How does a small binder grip a surface that is both greasy and charged?

What problem does this site pose? The target is a GCN5-related N-acetyltransferase from Qipengyuania, a member of a family that moves acetyl groups from acetyl-CoA onto other molecules. The site offers oily and aromatic side chains, which reward close, water-excluding contact, but sets them among charged ones, mostly positive with a few negative. A binder has to bury the first kind and answer the second with opposite charge. Every verdict on binding below rests on a computed estimate of the interface, and the structures are computed too; nothing here has been measured.

The target's sequence is: MSRENLVDQWFALTRERMPGLAEQRDWPVRMDHCFMRILLDNALGAKWNDEIPAPAYRNVPPEVIERAIALGEAAISGDEDLAELNRNSLGWRGKG

The binder, a 74-residue helical miniprotein, starts as: PSREELYRYVERISDAKSREEKRRIAYEAVARGISPDDVEDVLFLLGGGPDRGWRADPVAIEVVEEVVAEVARQ

Folding the sequences together gives this model.
């Protein structure tokens, strides 16, 4: 799958699908950039900024995008707990 | 604050020509209730903004990181 196709799926997931569910699911974040942060951090197991040059969507390796998408899909299905993923992300960043 | 308002502040910070002006705009956003962490996240994730084809601006990033740290201490 091309990088452009993966980035399109990534944006559809993080900018449209997950924000559209956030209120109904009572998720701790509502905005697209928050979902992007949470999913990338958890795909890498660390603050993504330490691993990948800014901006993320241009520089993230395809295999990392694939893992991040899978985490977001699992959060939508209920197989992953988005609040836990958010706590991981904040913890790696010294915020929480 | 709406996503559109947040993104407009990110664009203004990116377009500003001096470090001092970028700082002024960042603090204007804070005064409007926009988290400097959110501004930083957008800059790092999307550069100057996805709708405008903005590029990462290293000066904007530095300025916003400074503002985040300053606000966190206050």
């Amino acid at each position: 799958m091309s990088r452009e196709n993966l980035v399109d799926q990534w944006f559809a997931l993080t900018r449209e699908r997950m924000p559209g569910l956030a209120e109904q699911r009572d998720w701790p974040v509502r905005m697209d950039h928050c979902f992007m942060r949470i999913l990338l951090d958890n795909a890498l197991g660390a603050k993504w900024n330490d691993e990948i040059p800014a901006p993320a969507y241009r520089n993230v390796p395809p295999e990392v995008i694939e893992r991040a998408i899978a985490l977001g899909e699992a959060a939508i299905s209920g197989d992953e707990d988005l609040a836990e993923l958010n706590r991981n992300s904040l913890g790696w960043r010294g915020k929480g | 604050p709406s996503r559109e308002e947040l993104y407009r502040y990110v664009e203004r910070i990116s377009d500003a020509k001096s470090r001092e002006e970028k700082r002024r705009i960042a603090y204007e956003a804070v005064a409007r209730g926009i988290s400097p962490d959110d501004v930083e996240d957008v800059l790092f994730l999307l550069g100057g903004g996805p709708d405008r084809g903005w590029r990462a601006d290293p000066v904007a990033i530095e300025v916003v990181e400074e503002v985040v740290a300053e606000v966190a201490r206050q």

How does the starting design sit on the target? Helix 3 of the binder does most of the work. Its L45 packs on the target's H33, M36 and W48, L46 packs on F11 and M36, and F44 packs on W48, while F44's backbone hydrogen-bonds with the backbone of the target's A56. Around this core, the binder's D37 pairs with the target's K95, D41 with R37, and D38 hydrogen-bonds to H33. On helix 1, R3 and Y7 both reach the target's D32. This design is the first baseline, and each step edits whatever baseline then stands.

Is this binder improved by D51P and R55P, two edits in the loop after helix 3? It appears so: binding is predicted to be better, and the pair becomes part of the new baseline. Before, D51 lightly touches the target's R15, and R55 lies near R58, positive beside positive. Afterwards neither proline has a steady contact with the target. Relief of the repulsion at R58 may contribute, though the two edits are not tested apart.

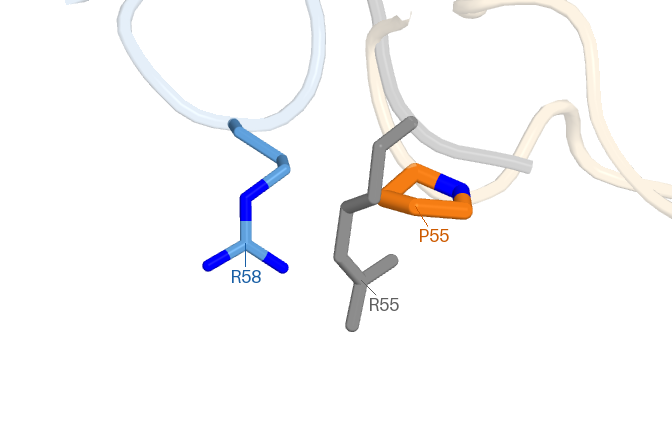
R55P in close-up, with the old side chain gray, the new one orange and the target's R58 blue. The close-ups each come from a single predicted structure, whose polar contacts are dashed; the description keeps to bonds found in a majority of the models.

What's the likely effect of F44P in helix 3 together with W54P in the loop? Likely a large loss in predicted binding, so the baseline stays. F44 packs on the target's W48, N49 and A54 and shares backbone hydrogen bonds with A56; W54 lies against Y57 and R58. The model gives no trustworthy placement for the variant, so its new contacts can't be read. Proline fits poorly inside a helix and carries no aromatic ring, which may hurt at both positions.

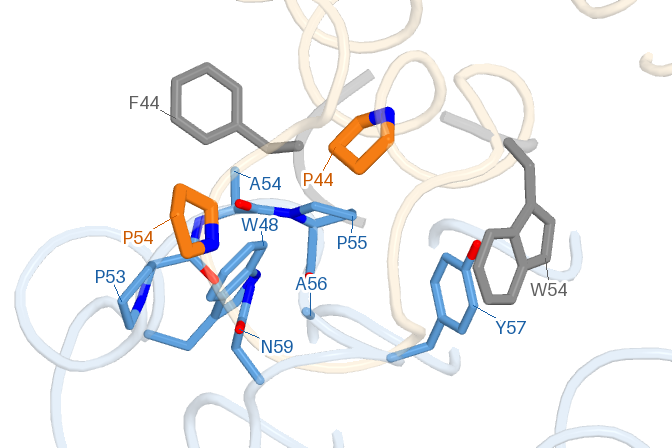
F44P and W54P laid onto the earlier design's pose, near the target's W48, P53, A54, P55, A56, Y57 and N59.

How would you characterise the impact of D37T, L46F and G47Y on the bound state? The bound state is predicted to be strongly destabilised, and the edits are dropped. D37 forms a salt bridge with the target's K95, L46 packs on F11 and M36, and G47, just past the helix, grazes P55. The variant's own contacts are too uncertain to describe. Threonine has no charge to offer K95, which is one plausible cost; the two bulky aromatic rings may add others.

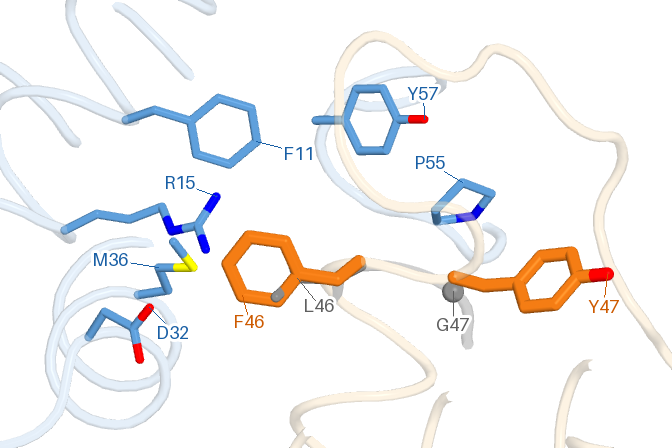
L46F and G47Y in close-up, with the target's F11, R15, D32, M36, P55 and Y57.

Is the variant with L43I, G48A and W54F worth synthesizing if my goal is tighter predicted binding? No, it is predicted to bind worse, and the baseline is kept. Of the three residues, only W54 touches the target, lying on Y57 and R58; L43 and G48 have no steady contact there. With no dependable pose for the variant, the contacts don't settle the cause. Phenylalanine is a smaller aromatic than tryptophan, but the other two edits could also disturb the binder's own fold.

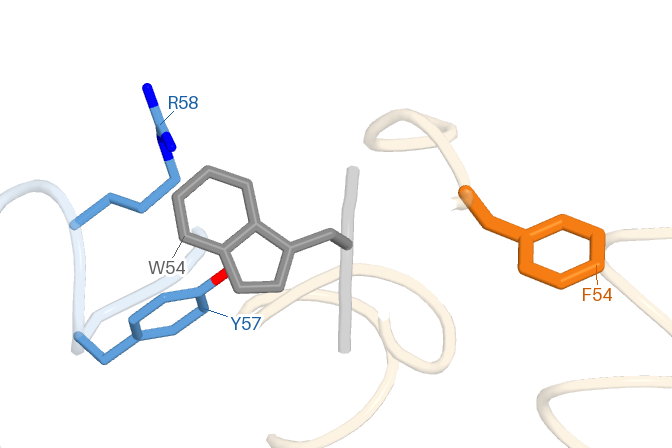
W54F laid onto the earlier design's pose, beside the target's Y57 and R58.

Is this binder improved by K22A in helix 2, F44M in helix 3 and R52N in the loop? It appears so: binding is predicted to be better, and all three edits enter the baseline. M44 keeps every contact of F44, packing on the target's W48, N49 and A54 and holding the backbone hydrogen bonds with A56. K22 faces no target residue before or after. R52 lightly touches the target's R15 and Y57, while N52 touches only Y57. Removing a positive charge from beside R15 is a reasonable partial explanation.

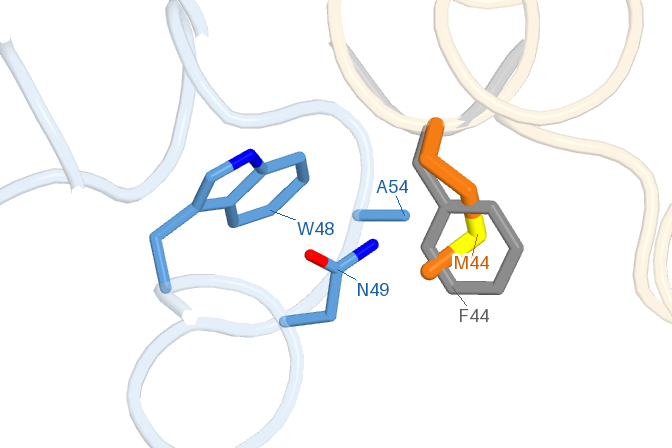
F44M in close-up against the target's W48, N49 and A54.

What's the likely effect of R3S, Y27N and W54F? Likely no real change in predicted binding, so the baseline stays as it is. On helix 1, R3 has a salt bridge with the target's D32 but also sits near the like-charged R15; S3 only brushes M31 and D32. Y27 has no target contact in either form, and W54's light touch on Y57 and R58 disappears with F54. D38, unedited, now packs on H33. Losing an attraction and a repulsion together at position 3 may roughly cancel out.

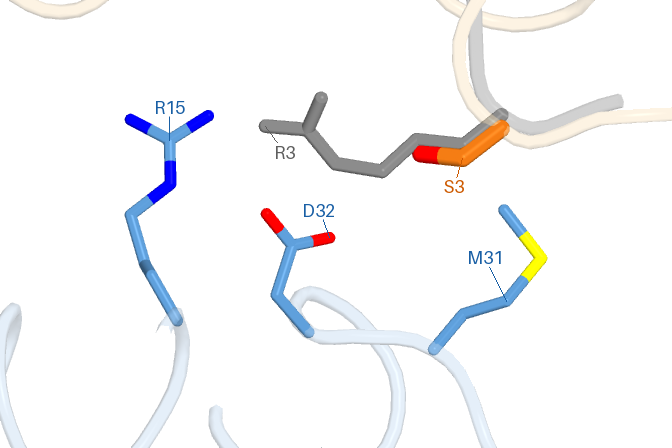
R3S in close-up, with the target's R15, M31 and D32.

How would you characterise the impact of L45H, G53R and P55D on the bound state? The bound state is predicted to be strongly destabilised, and nothing is carried forward. L45 sits in the oily core, packed on the target's H33, M36 and W48, with backbone hydrogen bonds to A56. G53 and P55, in the loop, only skim Y57 and R58. No reliable pose shows what replaces these contacts. Histidine is more polar than leucine, so it probably suits this greasy spot less well.

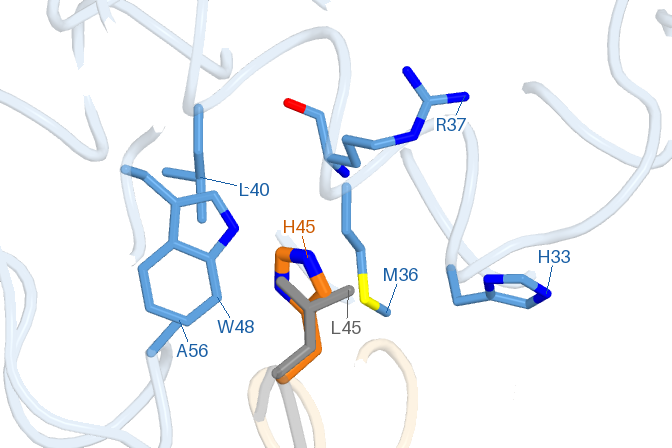
L45H in close-up among the target's H33, M36, R37, L40, W48 and A56.

Is the D38S, A56L variant worth synthesizing if my goal is a binder with higher predicted affinity? No, it is predicted to bind far worse, and the baseline holds. The binder's D38 hydrogen-bonds to the target's H33 from helix 3, while the binder's A56, in the loop, packs on the target's A54. How the variant sits is unclear. Serine is shorter and uncharged, so it may answer H33 less well, and leucine is much larger than the alanine it replaces; the step can't say which matters more.

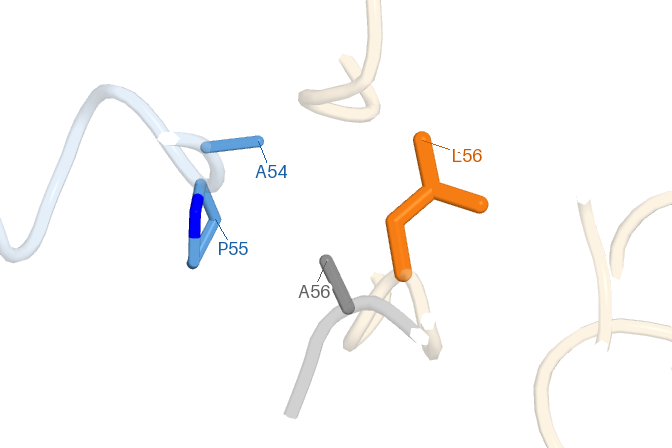
A56L in close-up, with the target's A54 and P55.

Is this binder improved by E21A and W54P? It appears not; binding is predicted to worsen greatly, and both edits are set aside. E21, on helix 2, has no steady contact with the target, and W54 only lightly meets Y57 and R58. Contacts this slight don't explain so large a drop, and the variant has no dependable pose to consult. Proline's stiffness may upset the loop, but that remains a guess.

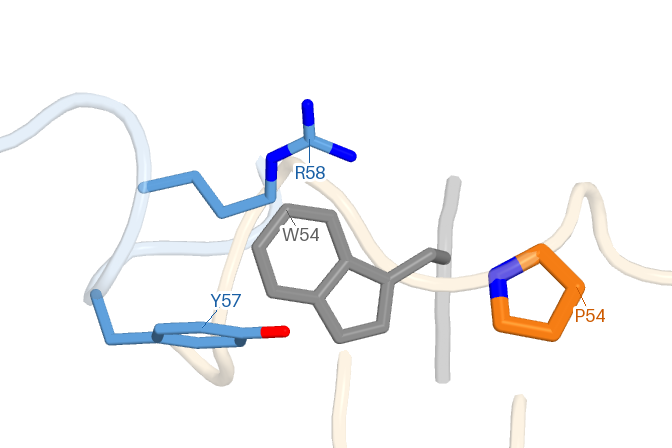
W54P laid onto the earlier design's pose, beside the target's Y57 and R58.

What's the likely effect of R3Y, Y7R and D41E? Likely a large loss in predicted binding, and the baseline is unchanged. R3 forms a salt bridge with the target's D32, Y7 hydrogen-bonds to that same residue, and D41 pairs with R37. The first two edits trade an arginine and a tyrosine between nearby places on helix 1, and the third keeps the charge on a longer side chain. The new arrangement can't be read with confidence. The outcome suggests that where these groups sit matters, not only which groups are present.

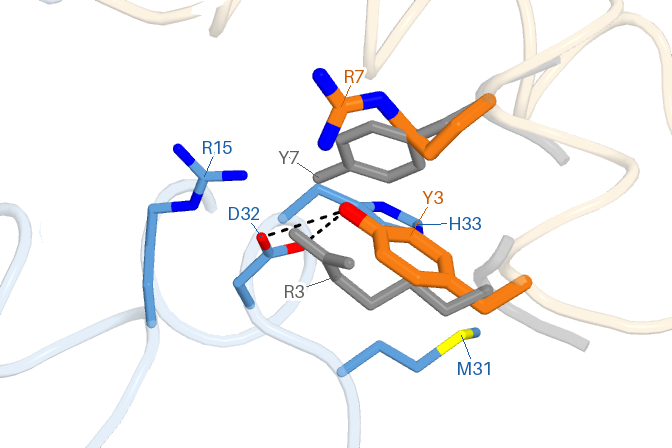
R3Y and Y7R in close-up, with the target's R15, M31, D32 and H33.

How would you characterise the impact of D37N and M44F on the bound state? The bound state is predicted to be strongly destabilised, so neither edit is kept. Here the new contacts are visible. N37 still hydrogen-bonds to the target's K95, but the salt bridge is gone. F44 packs on W48 and keeps its backbone hydrogen bonds with A56, yet loses M44's packing on N49 and A54. Losing the negative charge opposite K95 probably costs something, though the shares of the two edits are unknown.

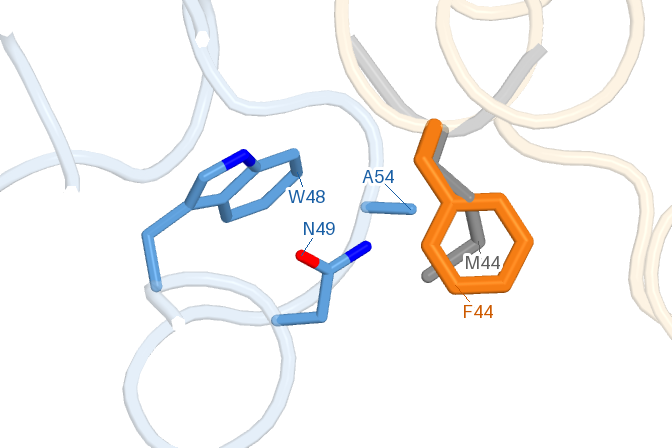
M44F in close-up, with the target's W48, N49 and A54.

Is the variant with D38G, L46I and N52H worth synthesizing if my goal is tighter predicted binding? No, it is expected to bind far worse, and the baseline stays. D38 hydrogen-bonds to the target's H33, L46 packs on F11 and M36, and N52 just reaches Y57. What the variant touches is uncertain. Glycine has no side chain to offer H33 and tends to loosen a helix, so D38G is a plausible contributor, but not a proven one.

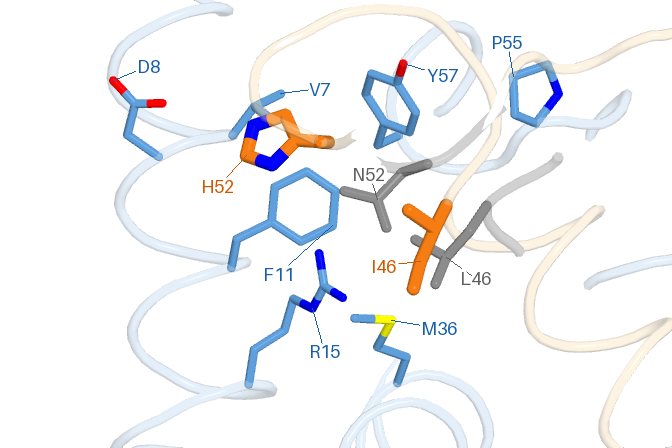
L46I and N52H in close-up, with the target's V7, D8, F11, R15, M36, P55 and Y57.

Is this binder improved by L45P, A56K and I61Y? It appears not; a large loss of binding is predicted, and the edits go no further. L45 packs on the target's H33, M36 and W48 and shares backbone hydrogen bonds with A56. The binder's own A56 packs on the target's A54, which I61, on helix 4, also grazes. The variant's pose is not reliable enough to interpret. Proline in the middle of helix 3 is likely to disturb the helix as well as remove leucine's oily bulk.

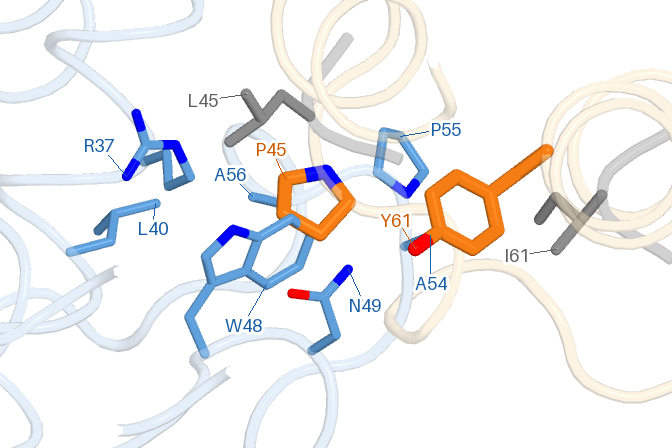
L45P and I61Y laid onto the earlier design's pose, with the target's R37, L40, W48, N49, A54, P55 and A56.

What's the likely effect of Y7F and L46F? Likely a loss in predicted binding, and the baseline remains. F7 lacks the hydroxyl of tyrosine, and the hydrogen bond to the target's D32 gives way to light touches on R15, D32 and H33. F46 packs on R15 and M36 but no longer on F11. Elsewhere L6 now packs on H33, and D41 gains a hydrogen bond to N49 and a salt bridge with R93. These gains evidently don't make up the difference; the missing hydroxyl may be part of it.

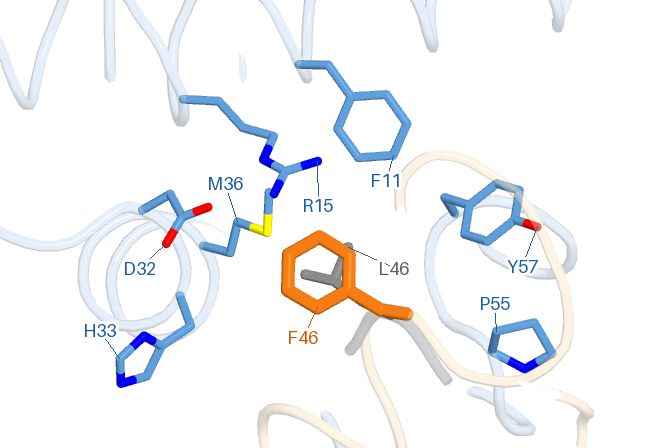
L46F in close-up, with the target's F11, R15, D32, H33, M36, P55 and Y57.

How would you characterise the impact of E11H on helix 1 and P36A on helix 3? The bound state is predicted to be stabilised, and both edits join the baseline. Neither position has a steady contact with the target, before or after, so the interface doesn't explain the gain. Alanine suits a helix better than proline does, so a steadier helix 3 is possible, but nothing here tests it.

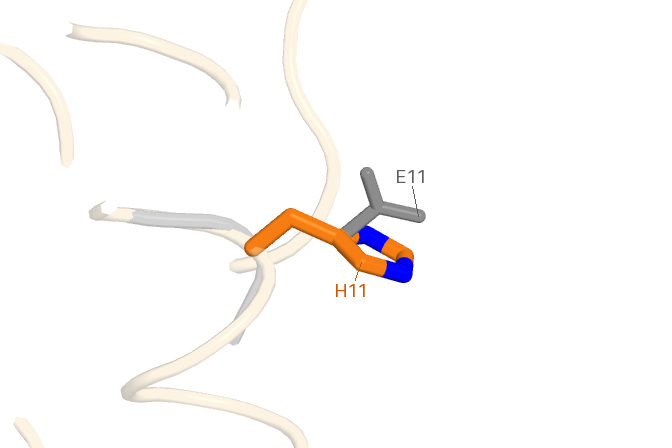
E11H in close-up, with no target residue near enough to be drawn.

Is the variant with P1R, M44F and G53S worth synthesizing if my goal is a gain in predicted affinity? No, it is predicted to bind far worse, and the baseline is retained. P1 brushes the target's M31, M44 packs on W48, N49 and A54, and G53 hydrogen-bonds to Y57 through its backbone. The variant's pose is unclear, so the loss can't be assigned. Serine allows the backbone less freedom than glycine, which may disturb the bond to Y57.

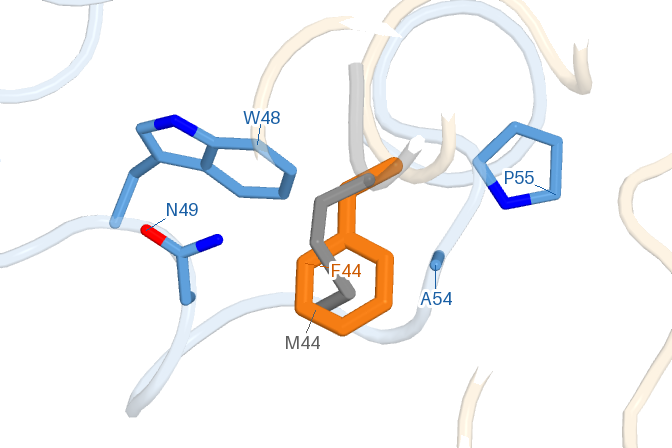
M44F in close-up, with the target's W48, N49, A54 and P55.

Is this binder improved by R8E, E40K and A56P? It appears so, and by a wide margin: binding is predicted to be far better, and the edits are adopted. R8 and E40 have no steady target contact in either form. The binder's A56 only lightly meets the target's A54 and P55, whereas P56 packs on A54. R3 also gains a salt bridge with E16, while D41 loses its salt bridge with R37 and M44 its packing on N49. A larger nonpolar side chain against A54 may help, but the three edits arrive together.

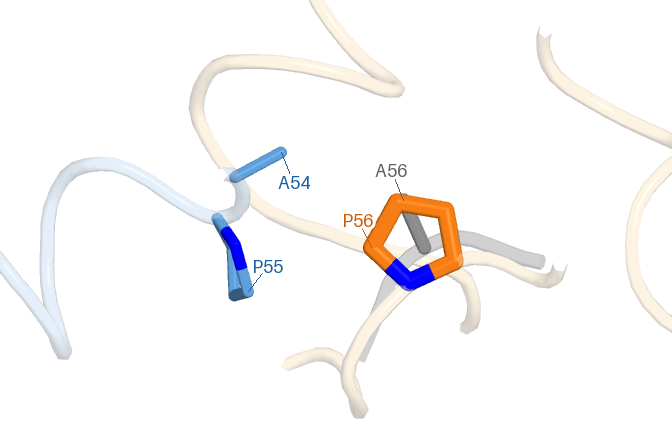
A56P in close-up, with the target's A54 and P55.

Which design is the overall best? It is this last baseline, predicted to bind far better than the starting design, with ten edits in all: R8E, E11H, K22A, P36A, E40K, F44M, D51P, R52N, R55P and A56P. Its sequence is: PSREELYEYVHRISDAKSREEARRIAYEAVARGISADDVKDVLMLLGGGPPNGWPPDPVAIEVVEEVVAEVARQ

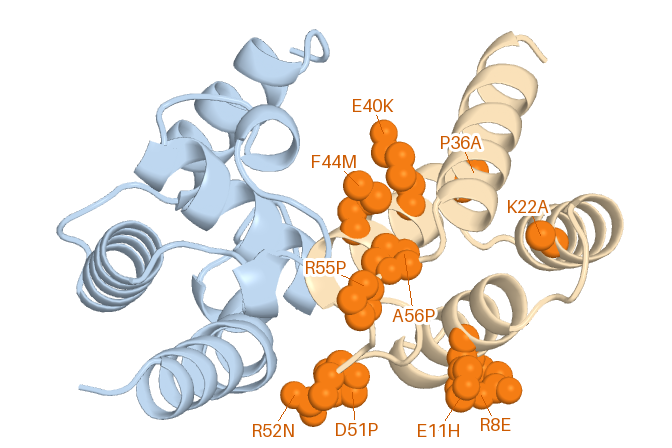
The whole final complex, target pale blue and binder pale orange, with the side chains that differ from the start as orange spheres.

What, then, does this target want from a binder? The predictions favor an oily stretch on helix 3. L45 lies against the target's H33, M36 and W48, and L46 against F11 and M36. Every variant that replaces either leucine, whether with histidine or proline at 45 or with phenylalanine or isoleucine at 46, is predicted to lose, though always alongside other edits. Position 44 wants a nonpolar side chain that reaches W48 and A54. Methionine is present in the best design; phenylalanine serves in the start, but both returns to it come in losing combinations.

Which charges and polar groups matter? Aspartate is favored at 37, facing K95, and at 38, facing H33; the uncharged replacements tried there all fall in variants predicted to bind far worse. Y7 appears to earn its place through its hydrogen bonds, which in the final design reach R15 and D32. R3 pairs with E16 and D32, yet a variant with serine there holds level, so it looks helpful rather than essential. D41 is less clear: the best design does without its salt bridge to R37.

And the loop? Small or rigid residues are favored: P51 and P55, P56 against the target's A54, and N52 and G53, whose backbones hydrogen-bond to Y57. W54 touches little, but proline there appears in two large predicted losses, while phenylalanine gives one loss and one draw.

What is best avoided? Probably proline within the contacting part of helix 3, polar groups in its oily core, and extra positive charge near R15 or R58. Since almost every step combines edits, these are leanings to test one change at a time, not settled rules.